# Designing a minibinder against an anti-sigma factor antagonist

The target is an anti-sigma factor antagonist from Planctomycetota.

Target sequence: MTNKVFRLERDGNVLIVIPQGDASGFRYHDVHQESNTTLQVLDDPSLVHVVVDFTSEQMLGSIIISVVIKVCRKVSGKGGKAVFCNASADMLEVLQTMNLTRMWTHYLSRSEAIAAVRAD

Starting binder: SLAVLPEVVELLVELLDASEDDPAVRELFEEFARAIDEAERRGASREEMKRIVERYKRRRRALRQ

The two are predicted to dock like this:
Amino acid sequence: MTNKVFRLERDGNVLIVIPQGDASGFRYHDVHQESNTTLQVLDDPSLVHVVVDFTSEQMLGSIIISVVIKVCRKVSGKGGKAVFCNASADMLEVLQTMNLTRMWTHYLSRSEAIAAVRAD
Amino acid sequence: SLAVLPEVVELLVELLDASEDDPAVRELFEEFARAIDEAERRGASREEMKRIVERYKRRRRALRQ
């Protein structure tokens, strides 16, 4: 049984990226392949912004965080906005300890995050 | 808490970037990702995690030759 690492949803020009699980359930090609797929979706010029939604209750490992960083950097590098939302207390502590929330603001809900990236 | 080490994430990002056009780097990424996943699951110490990172940094540098 193969589980997807990232669920992707779209709200207009915003890509919503939802990490589904940690690397302990991954197959080698699944993470590499899903990372590439996610980055390739962002080549669509109609997608401008990213919201990473941590609503899943799964423990995130270093591998998932590394892909999240690459996604957020790609969006920021193209002039769009990247933000986080719905992180558990434990996940938020990890993001803060790594100084990621200084670069990409965390919001308590998906709707707040979407509004923030569109507020240009 | 020290659940995730920045050095681990930095190397994962570097290998994932370099793997797009290089099958040897892709293979190295997959080996490193497995080693990190296994070590994180068993609660490996910060020192062991840093030793893993250094081993894979050395292998990465060797591939640039």

All the structures and binding effects described here are computed predictions, not measurements.

## The two helices and the N-terminal loop

What does mutating the binder's leucine 12 to phenylalanine and aspartate 37 to tyrosine do? It impairs predicted binding. On helix 1, Phe12 meets the target's Ser62, Ile63 and Ser66, as leucine did, while Tyr37 on helix 2 only grazes the target. The binder's Glu40 loses its hydrogen bonds to target Ser62, perhaps because the added bulk shifts helix 2. Only improvements are carried forward, so the starting design remains the running best.

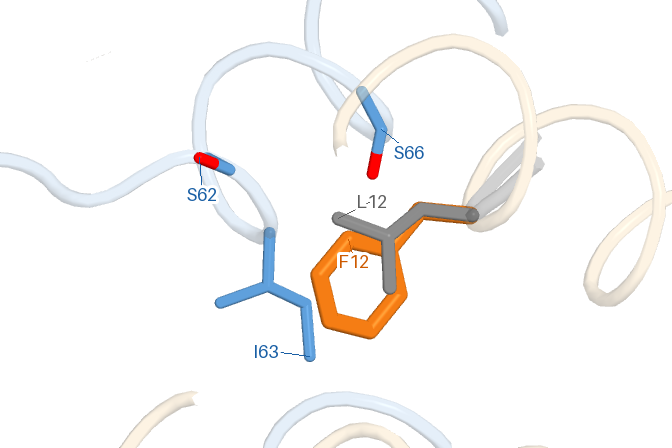
Leucine 12 to phenylalanine beside Ser62, Ile63 and Ser66, with the old side chain gray, the new one orange and target residues blue. These views use one predicted model apiece and draw its polar contacts as dashes; the text counts only contacts that most of the models share.

Do serine 1 to arginine and glutamate 40 to tyrosine make a stronger predicted binder? No, a far weaker one. Position 1 only brushes the target either way. Glu40, however, bonded to both the backbone and side chain of target Ser62, and Tyr40 finds no lasting contact. That is the likelier cause, though the mutations come together.

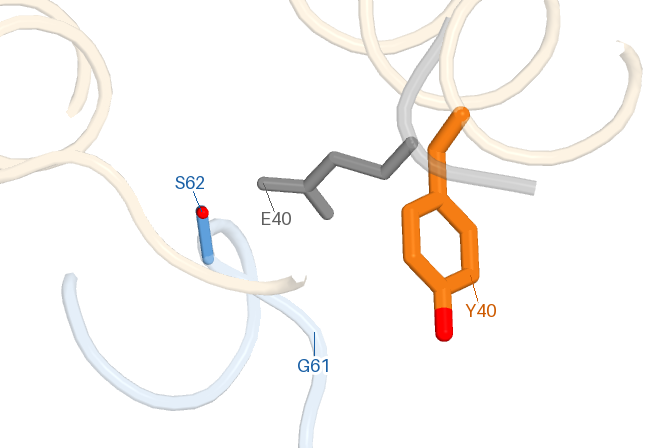
Glutamate 40 to tyrosine, with target Gly61 and Ser62.

Is valine 9 to methionine likely to gain or lose affinity? It is predicted to lose a great deal. Met9 keeps valine's partners, the target's Ser62, Ile65, Ser66 and Met98, but the binder's Val4 slips from Ser62 and Ile65 toward Met98. The longer side chain may crowd the N-terminal loop, at a cost that new hydrogen bonds elsewhere do not repay.

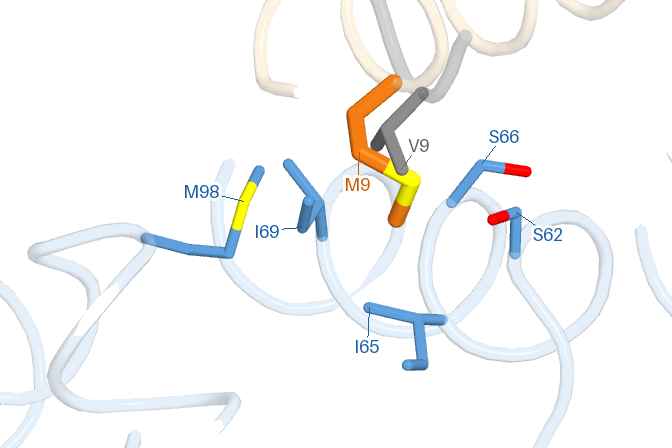
Valine 9 to methionine among target Ser62, Ile65, Ser66, Ile69 and Met98.

Gain, loss or no change from proline 6 to methionine? A predicted loss. Met6 rests against target Met98, which proline only skimmed, but the binder's Val4 lets go of target Ser62, Ile65 and Val94. Proline's rigid ring may help hold the preceding loop in place.

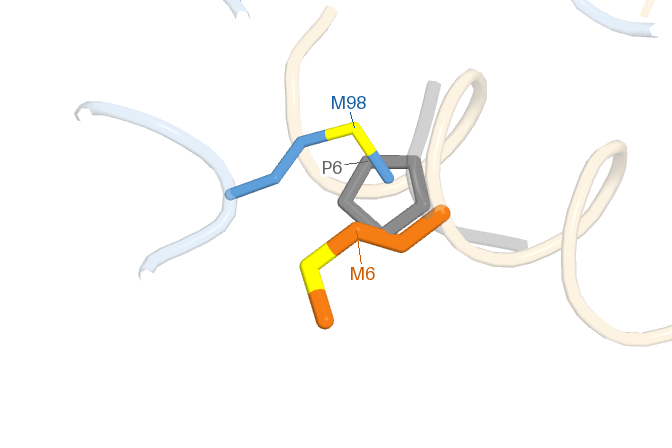
Proline 6 to methionine, next to target Met98.

Does arginine 26 to leucine gain or lose affinity against the running best? Neither; computed affinity is conserved. Both side chains lie against target His32, suggesting that this contact does not need a positive charge. With nothing gained, Arg26 stays.

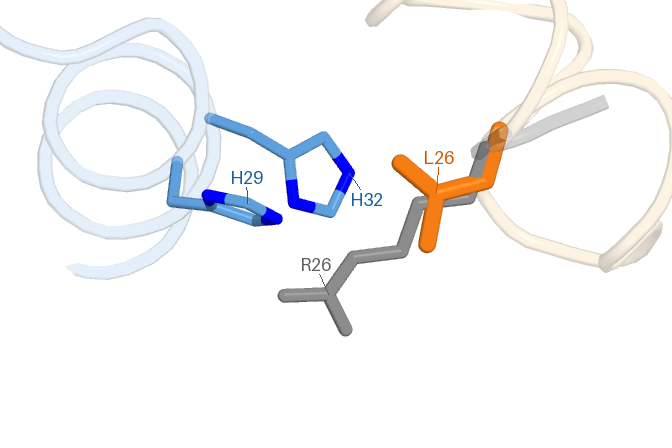
Arginine 26 to leucine, with target His29 and His32.

What does glutamate 20 to arginine do? It leaves predicted binding about the same. Glu20 grazes target Lys70, and Arg20 grazes target Asn36 instead. Such light contact probably explains why reversing the charge matters so little here.

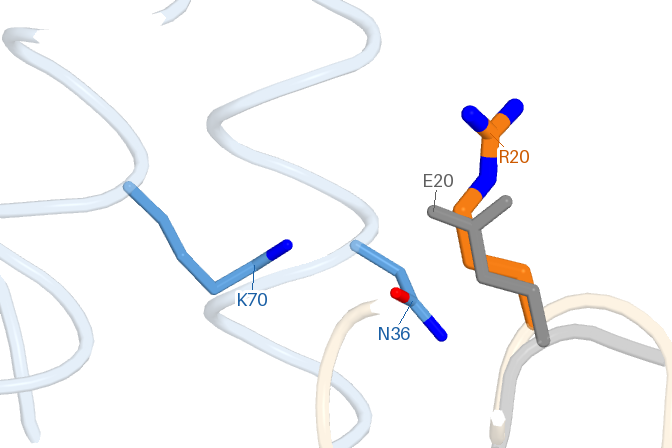
Glutamate 20 to arginine, near target Asn36 and Lys70.

Is the mutant with valine 4 to isoleucine and proline 6 to alanine predicted to bind more strongly? No, it is modelled as weaker. Val4 nestled against the target's Ser62, Ile65 and Val94, whereas Ile4 has no stable partner. Ala6, like proline, hardly reaches target Met98. Either the larger side chain or the freer backbone could have unseated the loop.

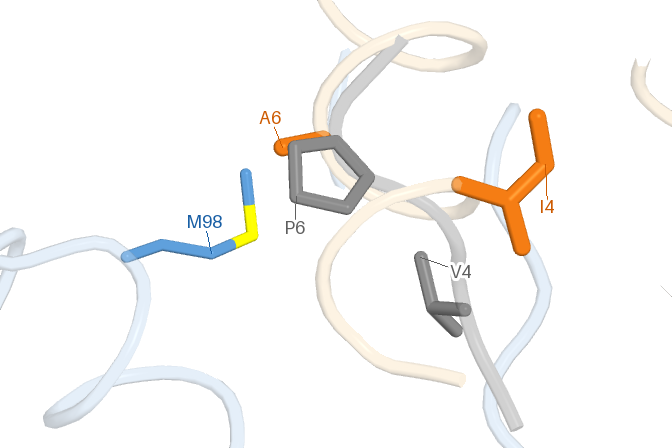
Valine 4 to isoleucine and proline 6 to alanine near target Met98, with the old binder overlaid on the new pose.

## Around the target's Tyr28 and His32

Is arginine 34 to tryptophan likely to gain or lose affinity? Likely neither; predicted affinity holds. Trp34 still leans on target Tyr28 but lacks arginine's hydrogen bond to it, while the binder's Leu2 picks up target Val94. The hydrogen bond looks dispensable.

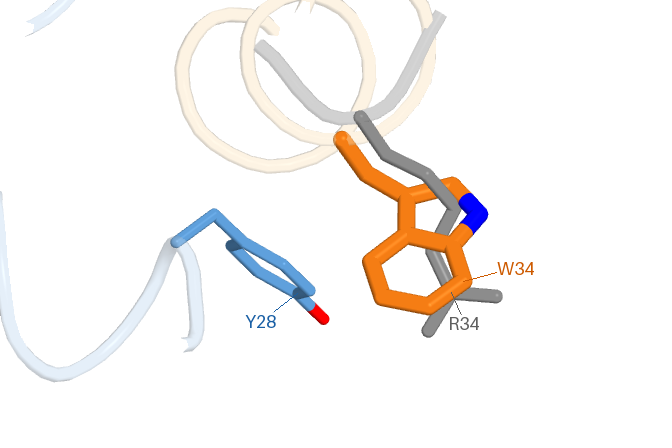
Arginine 34 to tryptophan, beside target Tyr28.

Gain, loss or no change from alanine 33 to tyrosine with arginine 41 to leucine? A computed loss. Tyr33 keeps alanine's contact with target Ile63, adds target Tyr28 and hydrogen-bonds to the backbone of target Phe26. But Leu41 gives up arginine's hold on target Ser24, and the binder's Leu16 and Phe29 leave target His32. The large ring may win its contacts at its neighbors' expense, though neither mutation is tested alone.

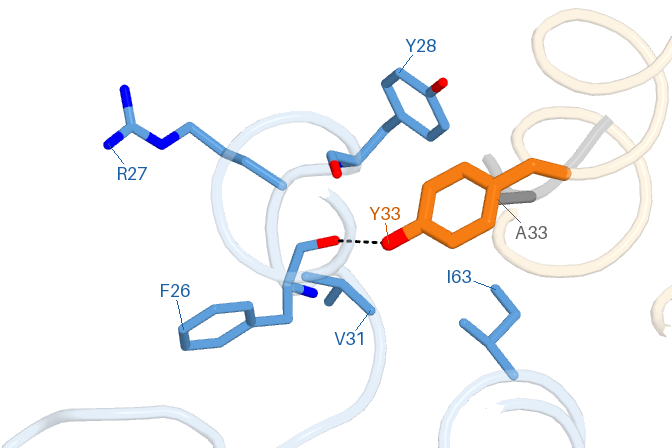
Alanine 33 to tyrosine, with target residues including Phe26, Tyr28 and Ile63.

Does the mutant with leucine 16 to valine and alanine 33 to serine gain or lose affinity? It loses heavily in the prediction. Leu16 lay against the target's His32 and Lys70, and Ala33 against its Ile63. The mutant cannot be placed reliably on the target, so there are no new contacts to read. Valine is shorter than leucine and less suited to a helix, which may contribute.

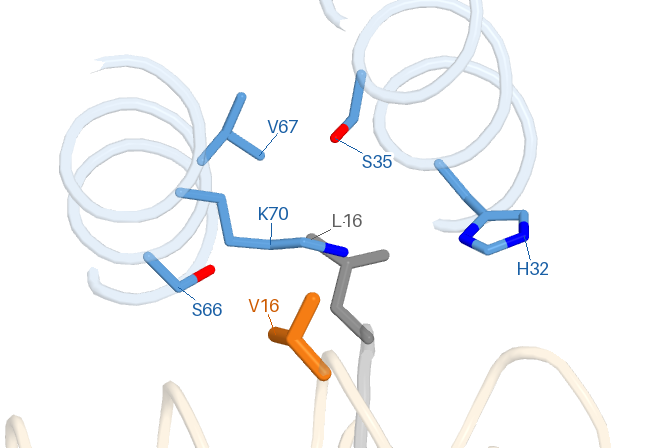
Leucine 16 to valine, with target His32, Ser35, Ser66, Val67 and Lys70.

## Helix 2 and its neighbors

What does glutamate 40 to glutamine do? It severely impairs predicted binding. Gln40 only brushes target Ser62, with glutamate's hydrogen bonds gone, and the binder's Val4 loses that serine too. Glutamine is nearly the same size but neutral, so this single mutation points to the carboxylate, a strong hydrogen-bond acceptor, as the feature that matters.

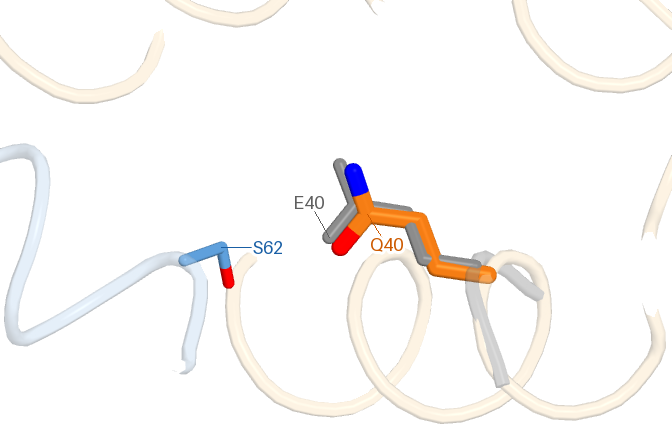
Glutamate 40 to glutamine at target Ser62, with the old binder overlaid on the new pose.

Does arginine 34 to tyrosine make a stronger predicted binder? No, it is expected to bind about as well. Tyr34 keeps neither the hydrogen bond nor the packing that arginine had with target Tyr28. Together with the tryptophan mutant, this suggests that position 34 contributes little.

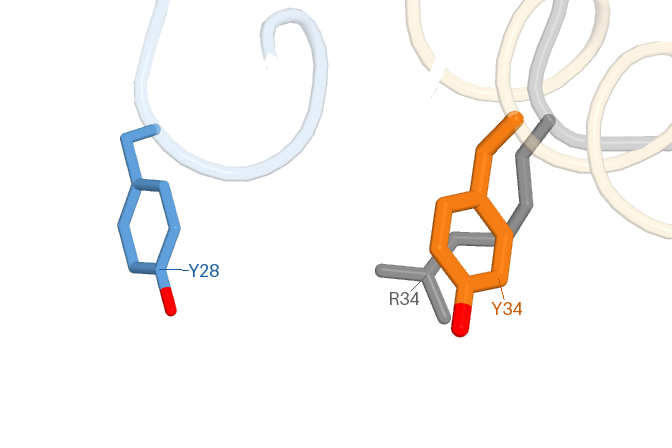
Arginine 34 to tyrosine, with target Tyr28.

Is leucine 12 to phenylalanine with glutamate 40 to threonine likely to gain or lose affinity? It is predicted to lose. Phe12 keeps the target's Ser62 and Ile63 but drops Ser66, and the short Thr40 makes none of glutamate's bonds to Ser62. As in the earlier Phe12 mutant, the binder's Ala33 comes off target Ile63, so both mutations may share the blame.

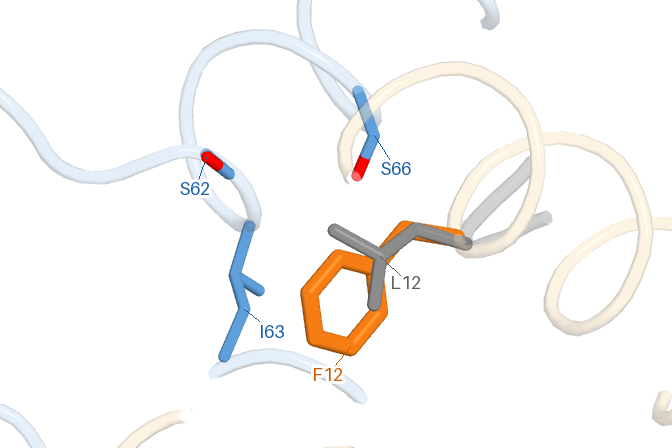
Leucine 12 to phenylalanine, with target Ser62, Ile63 and Ser66.

## The N-terminal loop

Gain, loss or no change from leucine 5 to phenylalanine? A predicted gain. Neither side chain holds a contact with the target, and the only other difference is that the binder's Arg41 stops resting on target Ser24. The contacts do not explain this result. The Phe5 mutant becomes the running best.

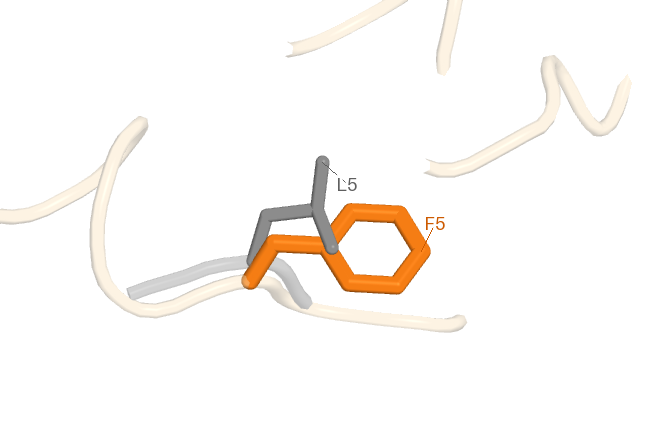
Leucine 5 to phenylalanine, with no target residue near enough to draw.

Do serine 1 to isoleucine and valine 4 to leucine gain or lose affinity against the new running best? They lose computed affinity. Ile1 settles against target Asp90, which serine only grazed, and Leu4 adds target Gly61 and Met98 to valine's partners. Yet the binder's Val9 loses target Ile65. A bulkier loop may compete with helix 1 for the same patch, so more contact need not mean a better fit.

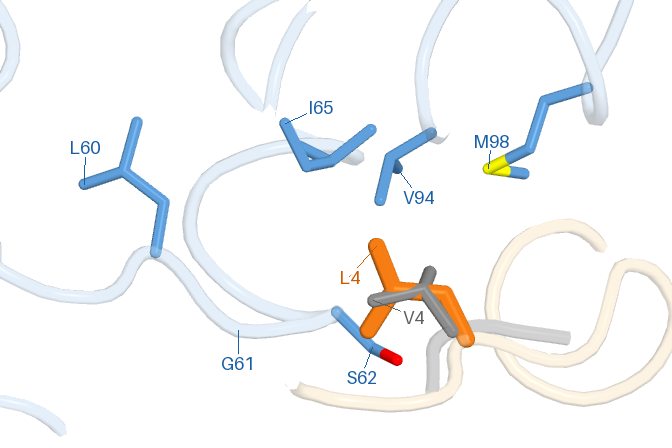
Valine 4 to leucine, with target residues including Gly61, Ser62, Ile65, Val94 and Met98.

## Along the target's Ser62 to Lys70 helix

What do leucine 16 to valine and alanine 33 to arginine do? They sharply impair predicted binding. In the running best, Leu16 meets the target's His32 and Lys70, and Ala33 its Tyr28 and Ile63; the mutant has no trustworthy bound arrangement to compare. Both Val16 mutants end this way, which casts suspicion on valine, but both also replace Ala33.

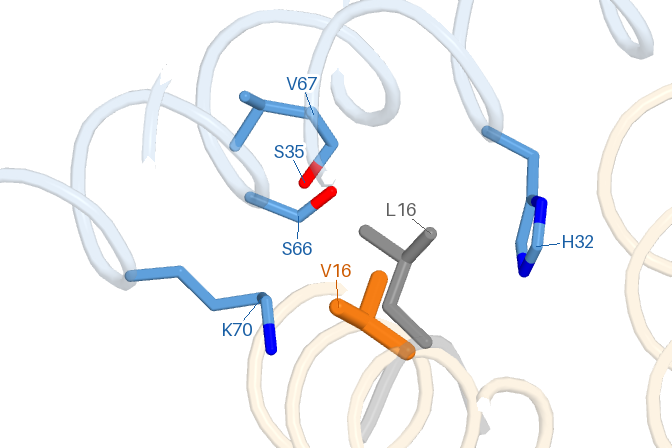
Leucine 16 to valine, with the mutant laid onto the earlier design's pose beside target His32, Ser35, Ser66, Val67 and Lys70.

Do leucine 12 to glycine and leucine 16 to methionine make a stronger predicted binder? Yes, it is modelled as stronger. Gly12 gives up leucine's packing and only grazes target Ser66. Met16 keeps target Lys70 and trades target His32 for Ser66 and Val67. Elsewhere, the binder's Leu2 reaches target Val94, its Pro6 meets target Met98, and its Phe5 backbone hydrogen-bonds to target Ser62. Removing bulk at position 12 may let helix 1 settle while the flexible methionine reaches further, but neither mutation can take the credit alone. Both join Phe5 in the running best.

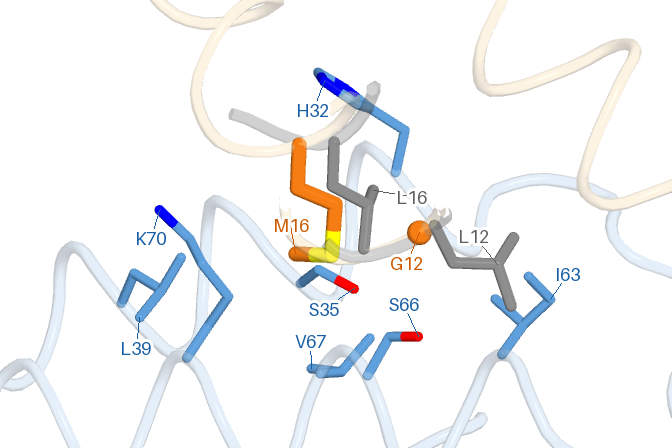
Leucine 16 to methionine and leucine 12 to glycine, with target residues including His32, Ile63, Ser66, Val67 and Lys70.

Is glutamate 30 to methionine with glutamate 40 to arginine likely to gain or lose affinity? It is expected to lose. Met30 lies against target Tyr28, where glutamate only skimmed target His32. Arg40, though, exchanges the hydrogen bonds to target Ser62 for glancing contacts with the target's Asp22, Gly25, Met59 and Gly61. Given the glutamine mutant, the missing carboxylate is the probable cause, and neither mutation is kept.

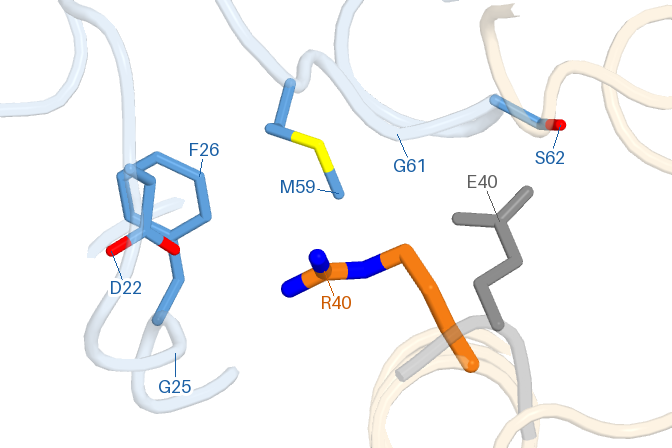
Glutamate 40 to arginine, with target Asp22, Gly25, Phe26, Met59, Gly61 and Ser62.

## What the target wants from a binder

The best design carries leucine 5 to phenylalanine, leucine 12 to glycine and leucine 16 to methionine, and is predicted to bind far better than the starting design.

Final binder: SLAVFPEVVELGVELMDASEDDPAVRELFEEFARAIDEAERRGASREEMKRIVERYKRRRRALRQ

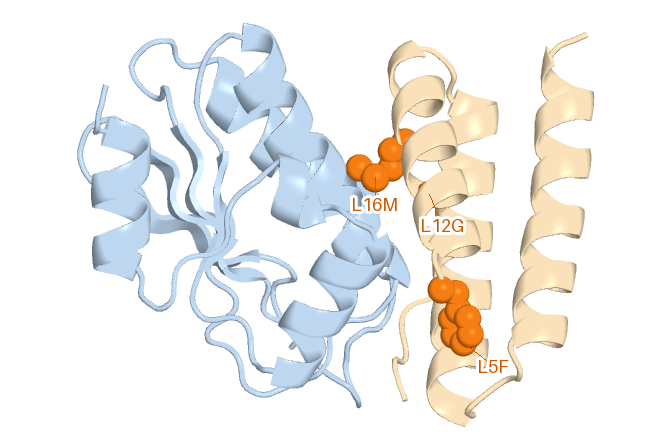
The final complex, with the target pale blue, the binder pale orange and the side chains that differ from the start as orange spheres.

The predictions favor a close fit along the target's Ser62 to Lys70 helix. The clearest requirements on the binder are glutamate at position 40, hydrogen-bonding to target Ser62, and a compact valine at position 9, against target Ile65 and Met98. They also favor keeping the binder's Val4 and Pro6, which appear to seat the loop, and Phe5, for reasons the contacts leave open.

Methionine at binder position 16 is favored together with glycine at 12, and alanine is the safest choice at 33, though all this evidence comes from paired mutations. In the final model the binder's Asp17 and Glu20 form salt bridges with target Lys70, but Asp17 is untested, and positions 20, 26 and 34 tolerate the substitutions tried in the starting design.

The predictions argue against removing the Glu40 carboxylate or lengthening Val9 and, less certainly, against valine at 16 or added bulk at 4, 12 and 33. On this target, a larger side chain that gains contacts often comes with losses elsewhere, so each mutation has to be judged across the whole interface.